# Side-chain swaps in a minibinder against a Streptomyces DinB family protein

This site on a DinB family protein from Streptomyces posed a problem of mixed chemistry. A target helix presented a patch of alanines and valines, with acidic side chains at one end, both charges at the other, and tyrosine-bearing strands alongside. A binder had to cover the nonpolar surface while accommodating the charged and polar groups around it.

Target sequence: MALDLSALRSGFDGYVRAVLDPGLSGEERRTDLKHMRFWYPYYADVVTDVAELRKPRVEKRTLKVINSQSQIDYEPYANDQIVADLKAAQEAILLNLPRVPPDRYIPYKKGSRYLPDEYAAVLVAHLRMHWEYLENPARKK

Starting minibinder, 64 residues: SDNLSSAEKDRLLESLIIELEEAIAQGPGEPAGKKILRIFLKYDFKNQELKEKFFIAFFKLLNQ

Folding the sequences together gives this model.
Amino acid sequence: MALDLSALRSGFDGYVRAVLDPGLSGEERRTDLKHMRFWYPYYADVVTDVAELRKPRVEKRTLKVINSQSQIDYEPYANDQIVADLKAAQEAILLNLPRVPPDRYIPYKKGSRYLPDEYAAVLVAHLRMHWEYLENPARKK
Amino acid sequence: SDNLSSAEKDRLLESLIIELEEAIAQGPGEPAGKKILRIFLKYDFKNQELKEKFFIAFFKLLNQ
Repeated sequence: MALDLSALRSGFDGYVRAVLDPGLSGEERRTDLKHMRFWYPYYADVVTDVAELRKPRVEKRTLKVINSQSQIDYEPYANDQIVADLKAAQEAILLNLPRVPPDRYIPYKKGSRYLPDEYAAVLVAHLRMHWEYLENPARKK
Repeated sequence: SDNLSSAEKDRLLESLIIELEEAIAQGPGEPAGKKILRIFLKYDFKNQELKEKFFIAFFKLLNQ
């Protein structure tokens, strides 16, 4: 069965539209871009390594440490540079996720792991949640 | 193969969303979430509004 990437494409496109929408909170968009600048390229690197039959580098730090450090690390980056980096990561995921054997697990967060079609769905869920919170910050909990 | 009608798919997807919400209430998330996700991936669901609700509930479960 072929891996269906259409939800991943539309979820990413919707997220990008939200972070670039001047009608939404600039502070929330900025914070979310710096957060995602760490995570999305990280997922792309893991997927690429697994597709290339290399041992992926798995993040060992706590989510709290990672998330606060990302605000510092990516403060020097302009929003449009971050978006370009996210687009590059998306292209790498779209290229490499179908190359992972369908019975090969891909590590995610906190020791979890997913098969490629599950991993695509997990990424869609991540994108849709951030998109939802940008449009409706009061639902963020 | 996909042998469900459009209406049957909608009802199934609604039930999966309910199961996710019940799992969120119970606490431990990832094992229950994987089982529900595998059922979701078995079918080609077309209802975009329900798929969106599914993904939001699913990510909530993963982040408990």

Every verdict on binding here, like every structure, came from a prediction rather than a measurement.

In the starting model, the binder's second helix brought Glu30, Lys34, Leu37, Arg38 and Leu41 against one target strand and the acidic end of the site. Its third helix laid Glu52, Phe55, Ile56, Phe58, Phe59 and Leu62 along the target helix. Each variant was made from, and compared with, the best design so far.

## Variant 1: tyrosine in place of Leu37, tryptophan in place of Phe55

Tyrosine in place of Leu37 with tryptophan in place of Phe55 scored far below the starting design. Leu37 had rested against target Glu118 and Ala121, and Phe55 against target Ala121, Val124, Ala125 and Arg128. The variant could not be placed reliably. Two larger rings may have crowded the surface, but their effects could not be separated.

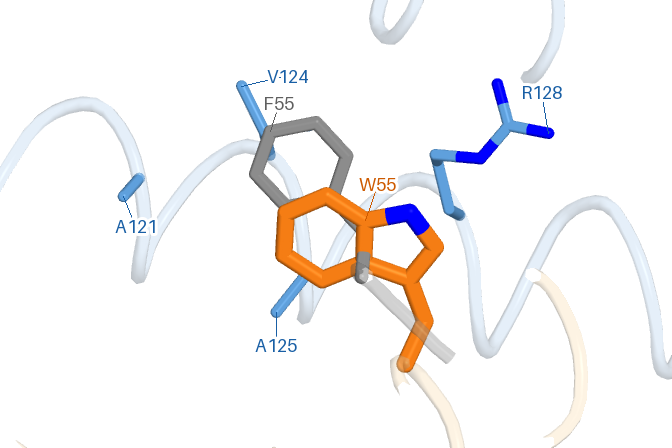
Tryptophan in place of Phe55, with the old side chain gray, the new one orange, and target Ala121, Val124, Ala125 and Arg128 blue. Only one of the repeated predictions is pictured each time, with dashes for its possible hydrogen bonds; a bond that most other predictions lack is treated as absent in the text.

## Variant 2: phenylalanine in place of Leu41, lysine in place of Glu52

Phenylalanine in place of Leu41 plus lysine in place of Glu52 was predicted to impair binding severely. Leu41 had lain against target Asp117 and Glu118, while Glu52 had formed a salt bridge with target Arg128. No trustworthy complex emerged. Added bulk at one position, charge repulsion at the other, or both could have been responsible.

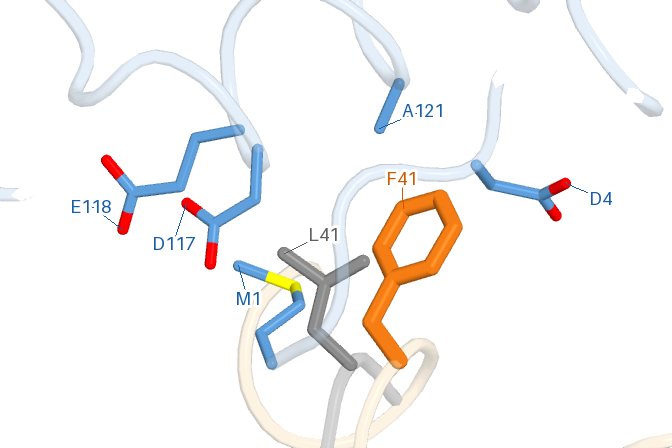
Phenylalanine in place of Leu41, near target Asp4, Asp117, Glu118 and Ala121.

## Variant 3: asparagine in place of Leu41

With asparagine in place of Leu41, the design came out far behind in the prediction. Its new contacts were uncertain. Even acidic residues such as target Asp117 and Glu118 offer carbon atoms for packing, and a short polar amide probably covered them less well than leucine had.

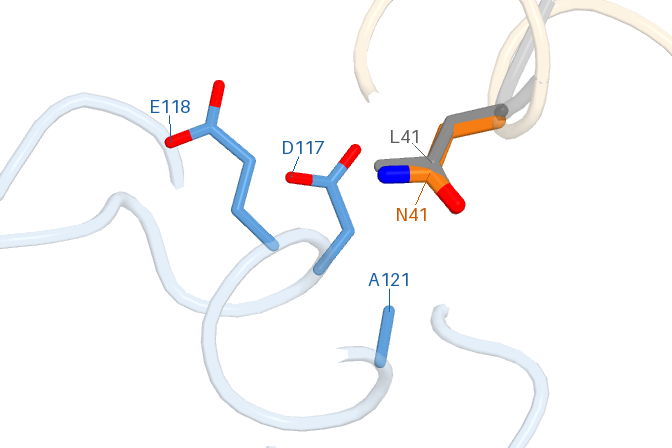
Asparagine in place of Leu41, laid onto the earlier design's pose beside target Asp117, Glu118 and Ala121.

## Variant 4: methionine in place of Arg38

Methionine in place of Arg38 was inferior by the score. Arginine had both leaned on target Glu118 and paired with its charge. The model left the new arrangement unresolved, but methionine is long and flexible yet neutral, so the missing salt bridge was a plausible cause.

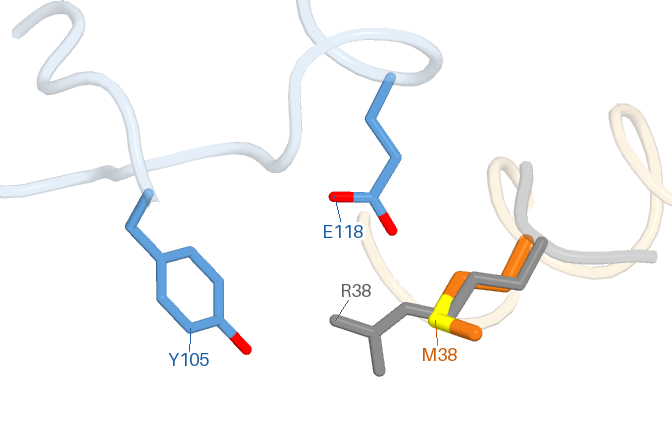
Methionine in place of Arg38, with target Tyr105 and Glu118.

## Variant 5: asparagine in place of Ile56

Asparagine in place of Ile56 was expected to hurt binding. Isoleucine had touched target Glu132, and no dependable placement showed what replaced that contact. Asparagine offers less nonpolar surface and suits helices poorly, either of which might have mattered.

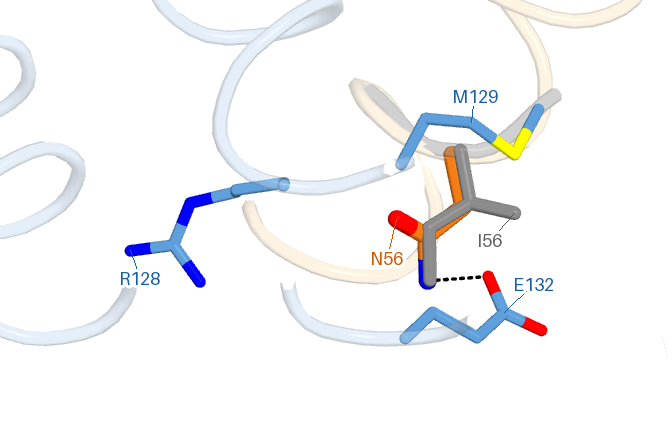
Asparagine in place of Ile56, with target Arg128, Met129 and Glu132.

## Variant 6: lysine in place of Leu41, tyrosine in place of Phe55

Combining lysine in place of Leu41 with tyrosine in place of Phe55 gave a design far inferior by the score. The swaps altered the residues facing target Asp117 and Glu118 and the patch around target Ala125, and the binder found no convincing position. Putting a positive charge near two acids was not enough for this pair, though neither swap could be blamed individually.

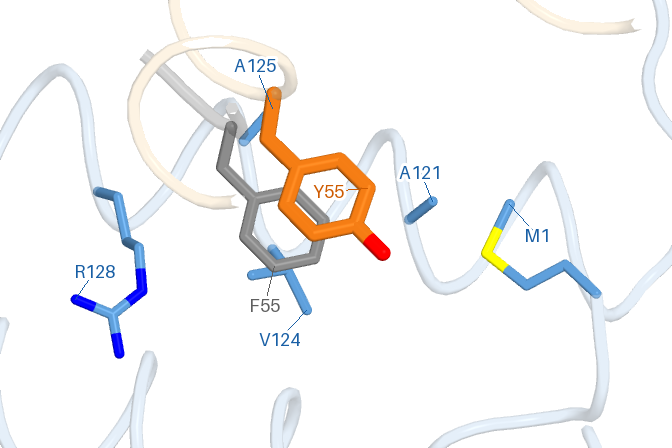
Tyrosine in place of Phe55, with target Ala121, Val124, Ala125 and Arg128.

## Variant 7: proline in place of Phe55

Proline in place of Phe55 scored below the starting design. The swap removed a ring that had reached from target Ala121 to Arg128, and the resulting geometry was doubtful. Proline also lacks the backbone hydrogen used in helical hydrogen bonds, so it may have disturbed the binder's third helix.

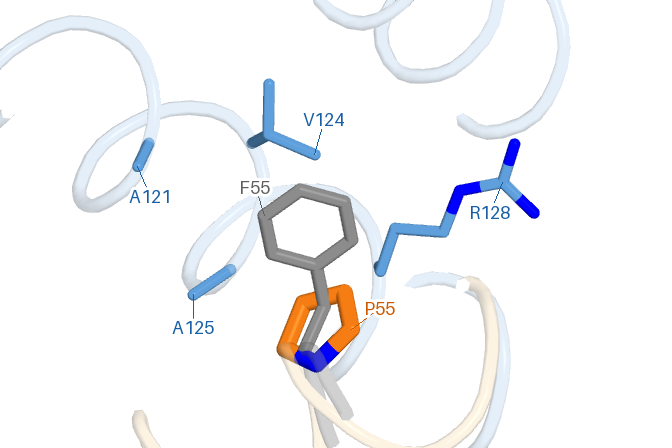
Proline in place of Phe55, with target Ala121, Val124, Ala125 and Arg128.

## Variant 8: glycine in place of Lys34

Glycine in place of Lys34 was predicted to impair binding greatly. Lysine had hydrogen-bonded to the backbone of target Arg113 and lain against target Tyr114. Although the new complex was too uncertain to interpret, glycine has no side chain for either job and may also have loosened the helix.

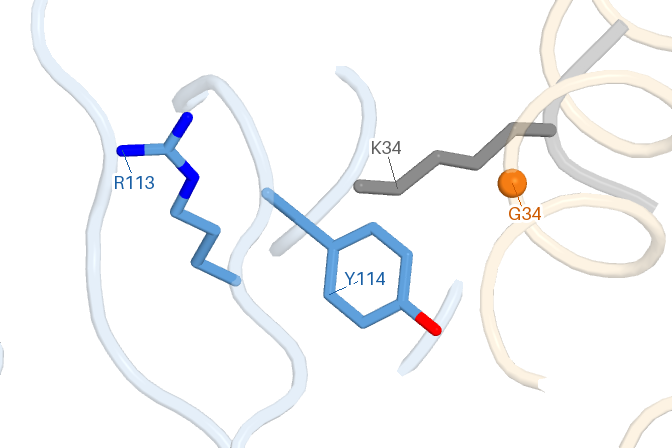
Glycine in place of Lys34, with target Arg113 and Tyr114.

## Variant 9: arginine in place of Ile56

Arginine in place of Ile56 came out behind in the prediction. In principle it could have paired with target Glu132, isoleucine's packing partner, but no reliable structure supported such a bridge. Together with the asparagine result, this suggested that compact nonpolar packing suited the position better.

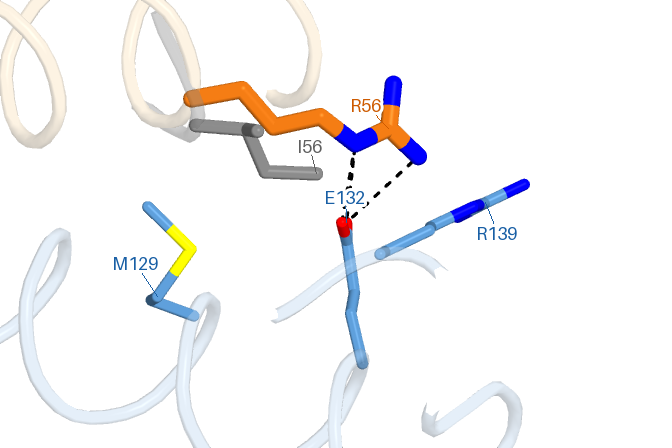
Arginine in place of Ile56, with target Met129, Glu132 and Arg139.

## Variant 10: phenylalanine in place of Leu41

On its own, phenylalanine in place of Leu41 scored far below the starting design. This swap therefore did not need its partner from variant 2 to cause a large drop. The docking was ambiguous, but a rigid ring may not have fitted where leucine met target Asp117 and Glu118.

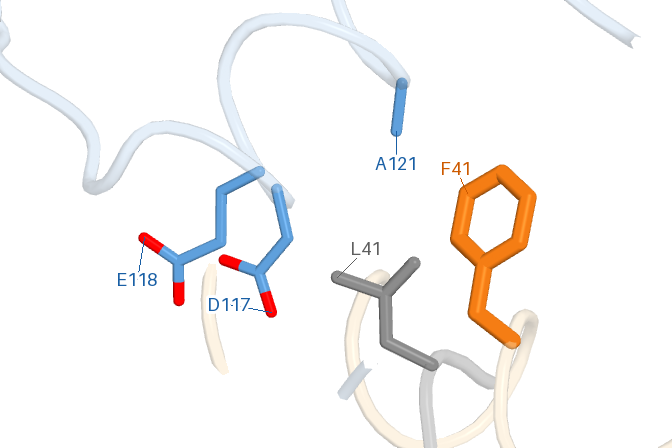
Phenylalanine in place of Leu41, with target Asp117, Glu118 and Ala121.

## Variant 11: proline in place of Arg38

Proline in place of Arg38 was expected to hurt binding badly. Like methionine, it could not keep the salt bridge to target Glu118, and it gave no credible bound arrangement. The larger penalty plausibly reflected added strain in the binder's second helix.

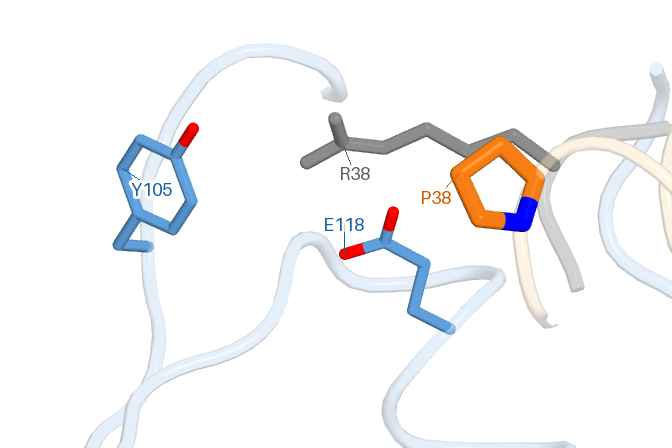
Proline in place of Arg38, with target Tyr105 and Glu118.

## Variant 12: leucine in place of Lys34, glycine in place of Glu52

Leucine in place of Lys34 together with glycine in place of Glu52 proved inferior by the score. The swaps removed the amine suited to bonding with the target Arg113 backbone and the acid paired with target Arg128. With two changes and an unsettled interface, the cause stayed open.

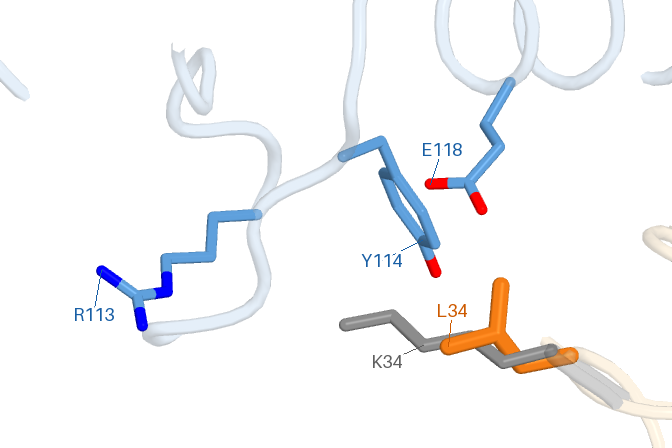
Leucine in place of Lys34, with target Arg113, Tyr114 and Glu118.

## Variant 13: histidine in place of Leu41

Histidine in place of Leu41 left the design far behind in the prediction. Its position relative to target Asp117 and Glu118 could not be established. An amide, a nonpolar ring and a polar ring had each fared poorly alone, suggesting that both leucine's shape and its aliphatic character counted.

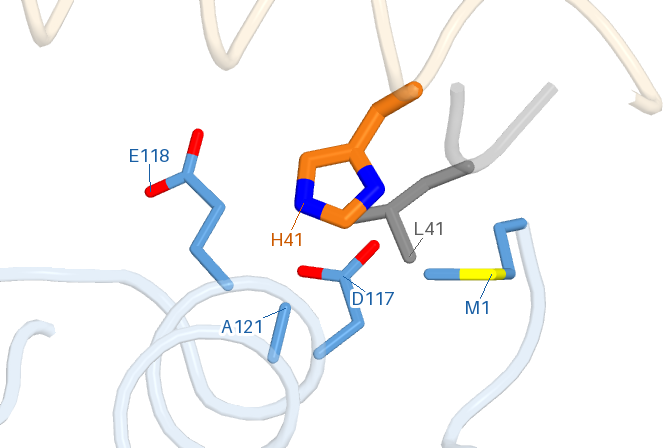
Histidine in place of Leu41, with target Asp117, Glu118 and Ala121.

## Variant 14: arginine in place of Glu52, tyrosine in place of Ile56

Arginine in place of Glu52 with tyrosine in place of Ile56 was predicted to impair binding, so the starting design remained the best design so far. Arginine may have been repelled by target Arg128, or tyrosine may have fitted poorly against target Glu132. The model was too tentative to decide.

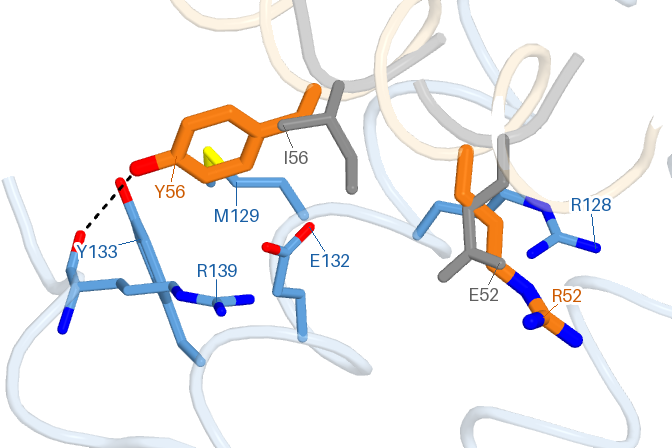
Tyrosine in place of Ile56 and arginine in place of Glu52, with target Arg128, Met129 and Glu132.

## Variant 15: tyrosine in place of Phe55

On its own, tyrosine in place of Phe55 scored above the starting design and was carried forward. The ring kept the same target partners: Ala121, Val124, Ala125 and Arg128. Elsewhere, binder Arg38 gained a salt bridge to target Asp117, and binder Lys60 met target Met129.

No hydrogen bond appeared for the added hydroxyl, so the local contacts did not explain the gain. The result did point to lysine at position 41 as the likely liability in variant 6.

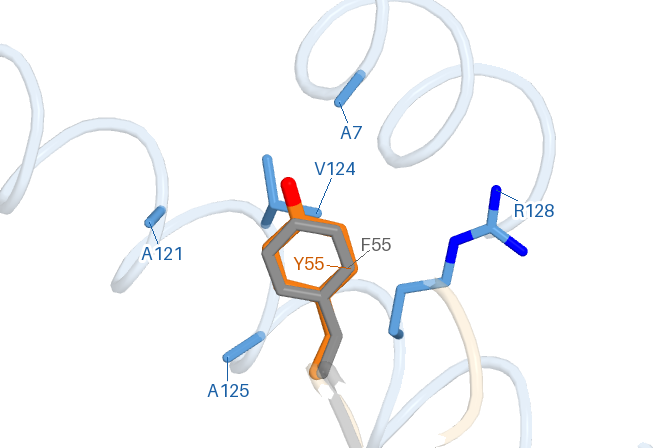
Tyrosine in place of Phe55, with target Ala7, Ala121, Val124, Ala125 and Arg128.

## Variant 16: asparagine in place of Glu52

Asparagine in place of Glu52 came out far ahead in the prediction and joined Tyr55 in the best design so far. Asparagine still rested against target Arg128 but gave up the salt bridge, while binder Ile56 and Lys60 lost touch with target Met129.

Those losses did not account for a large gain. Glu52 had sat near target Glu132 in the starting model, so a neutral amide may have avoided repulsion, or cost less to strip of water. Earlier replacements here had all come with a second swap and could not test that idea.

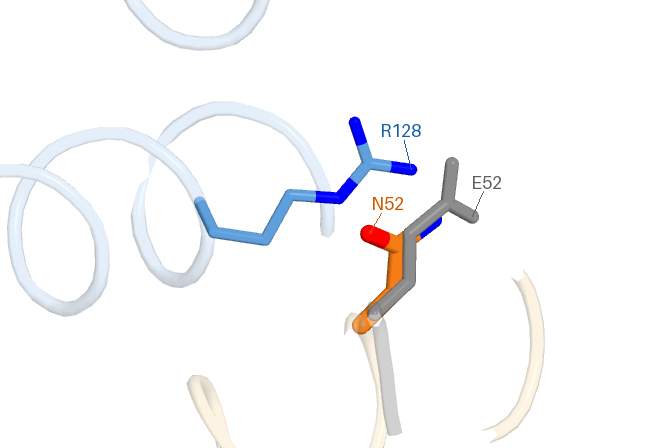
Asparagine in place of Glu52, with target Arg128.

## Variant 17: leucine in place of Phe59, valine in place of Leu62

Leucine in place of Phe59 plus valine in place of Leu62 scored about level with the best design so far, and neither was kept. Leu59 retained the contacts with target Ala125, His126 and Met129. Leu62 had nestled against target Tyr108 and Val122, whereas valine only grazed target Tyr114.

Binder Gln48 and Ile56 gained contacts with target Arg128 and Met129, respectively, and binder Glu30 traded its hydrogen bond to target Ser112 for simple packing. Binder Arg38 lost its bridge to target Asp117, and Tyr55 drew away from target Ala121. These shifts may have roughly cancelled.

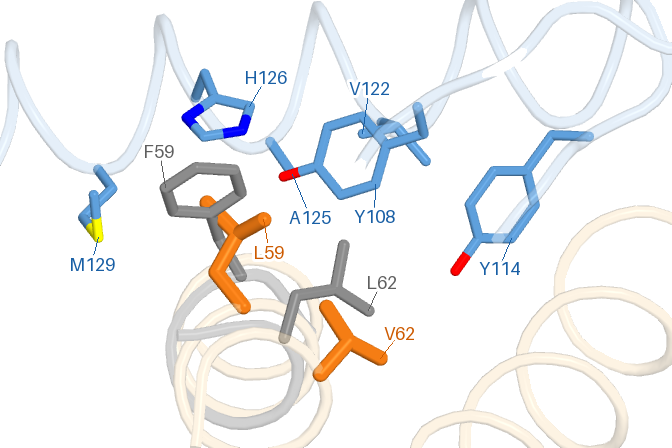
Leucine in place of Phe59 and valine in place of Leu62, with target Tyr108, Tyr114, Val122, Ala125, His126 and Met129.

## Variant 18: glutamate in place of Pro28, isoleucine in place of Leu62

Glutamate in place of Pro28 with isoleucine in place of Leu62 was superior by the score, and both were kept. Position 28, in a binder loop, made no lasting target contact before or after. Ile62 preserved the packing against target Tyr108 and Val122 and added a backbone hydrogen bond to target Lys109.

Binder Asn63 also gained a hydrogen bond to target Tyr108 and Glu30 settled against target Tyr114, although Arg38 lost its bridge to target Asp117. Closer engagement of the strands was a plausible explanation, but neither swap was tested alone.

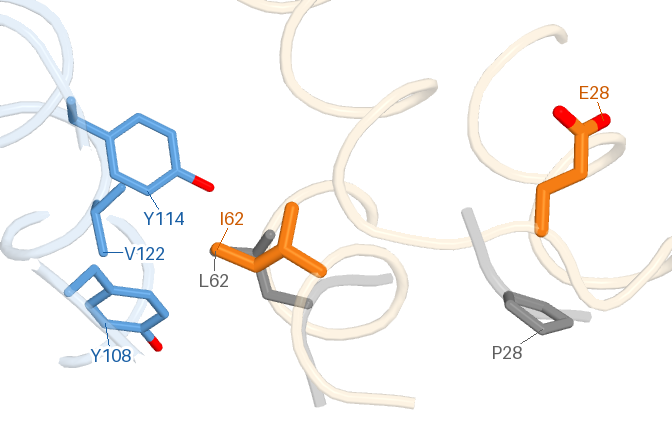
Isoleucine in place of Leu62 and glutamate in place of Pro28, with target Tyr108, Tyr114 and Val122.

## The resulting design and what the predictions favor

Variant 18 was the best design overall. It carried Glu28, Asn52, Tyr55 and Ile62, scored far above the start, and had a confidently predicted interface.

Final sequence: SDNLSSAEKDRLLESLIIELEEAIAQGEGEPAGKKILRIFLKYDFKNQELKNKFYIAFFKLINQ

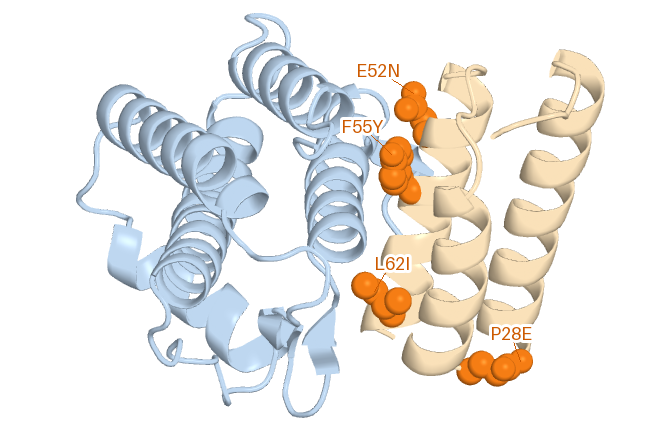
The whole final complex, with the target pale blue, the binder pale orange, and side chains that differ from the start as orange spheres.

On the binder's second helix, the predictions favor lysine at 34 for the target strand, arginine at 38 for target Glu118, and especially leucine at 41, despite its acidic neighbors. Binder Glu30 and Leu37 supplied further hydrogen bonds and packing, though neither was varied alone.

On the third helix, they favor neutral asparagine at 52 beside target Arg128, tyrosine at 55 over the alanine and valine patch, and isoleucine at 56. Nonpolar side chains at 58, 59 and 62 completed the modelled cover, with Ile62 and Asn63 hydrogen-bonding to a target strand.

The predictions argue against proline or glycine at the helical contacts tested, rings or polar groups at 41, and asparagine or arginine at 56. They also caution against choosing a residue merely to oppose the nearest target charge, since the largest predicted gain came from a swap that gave up a salt bridge.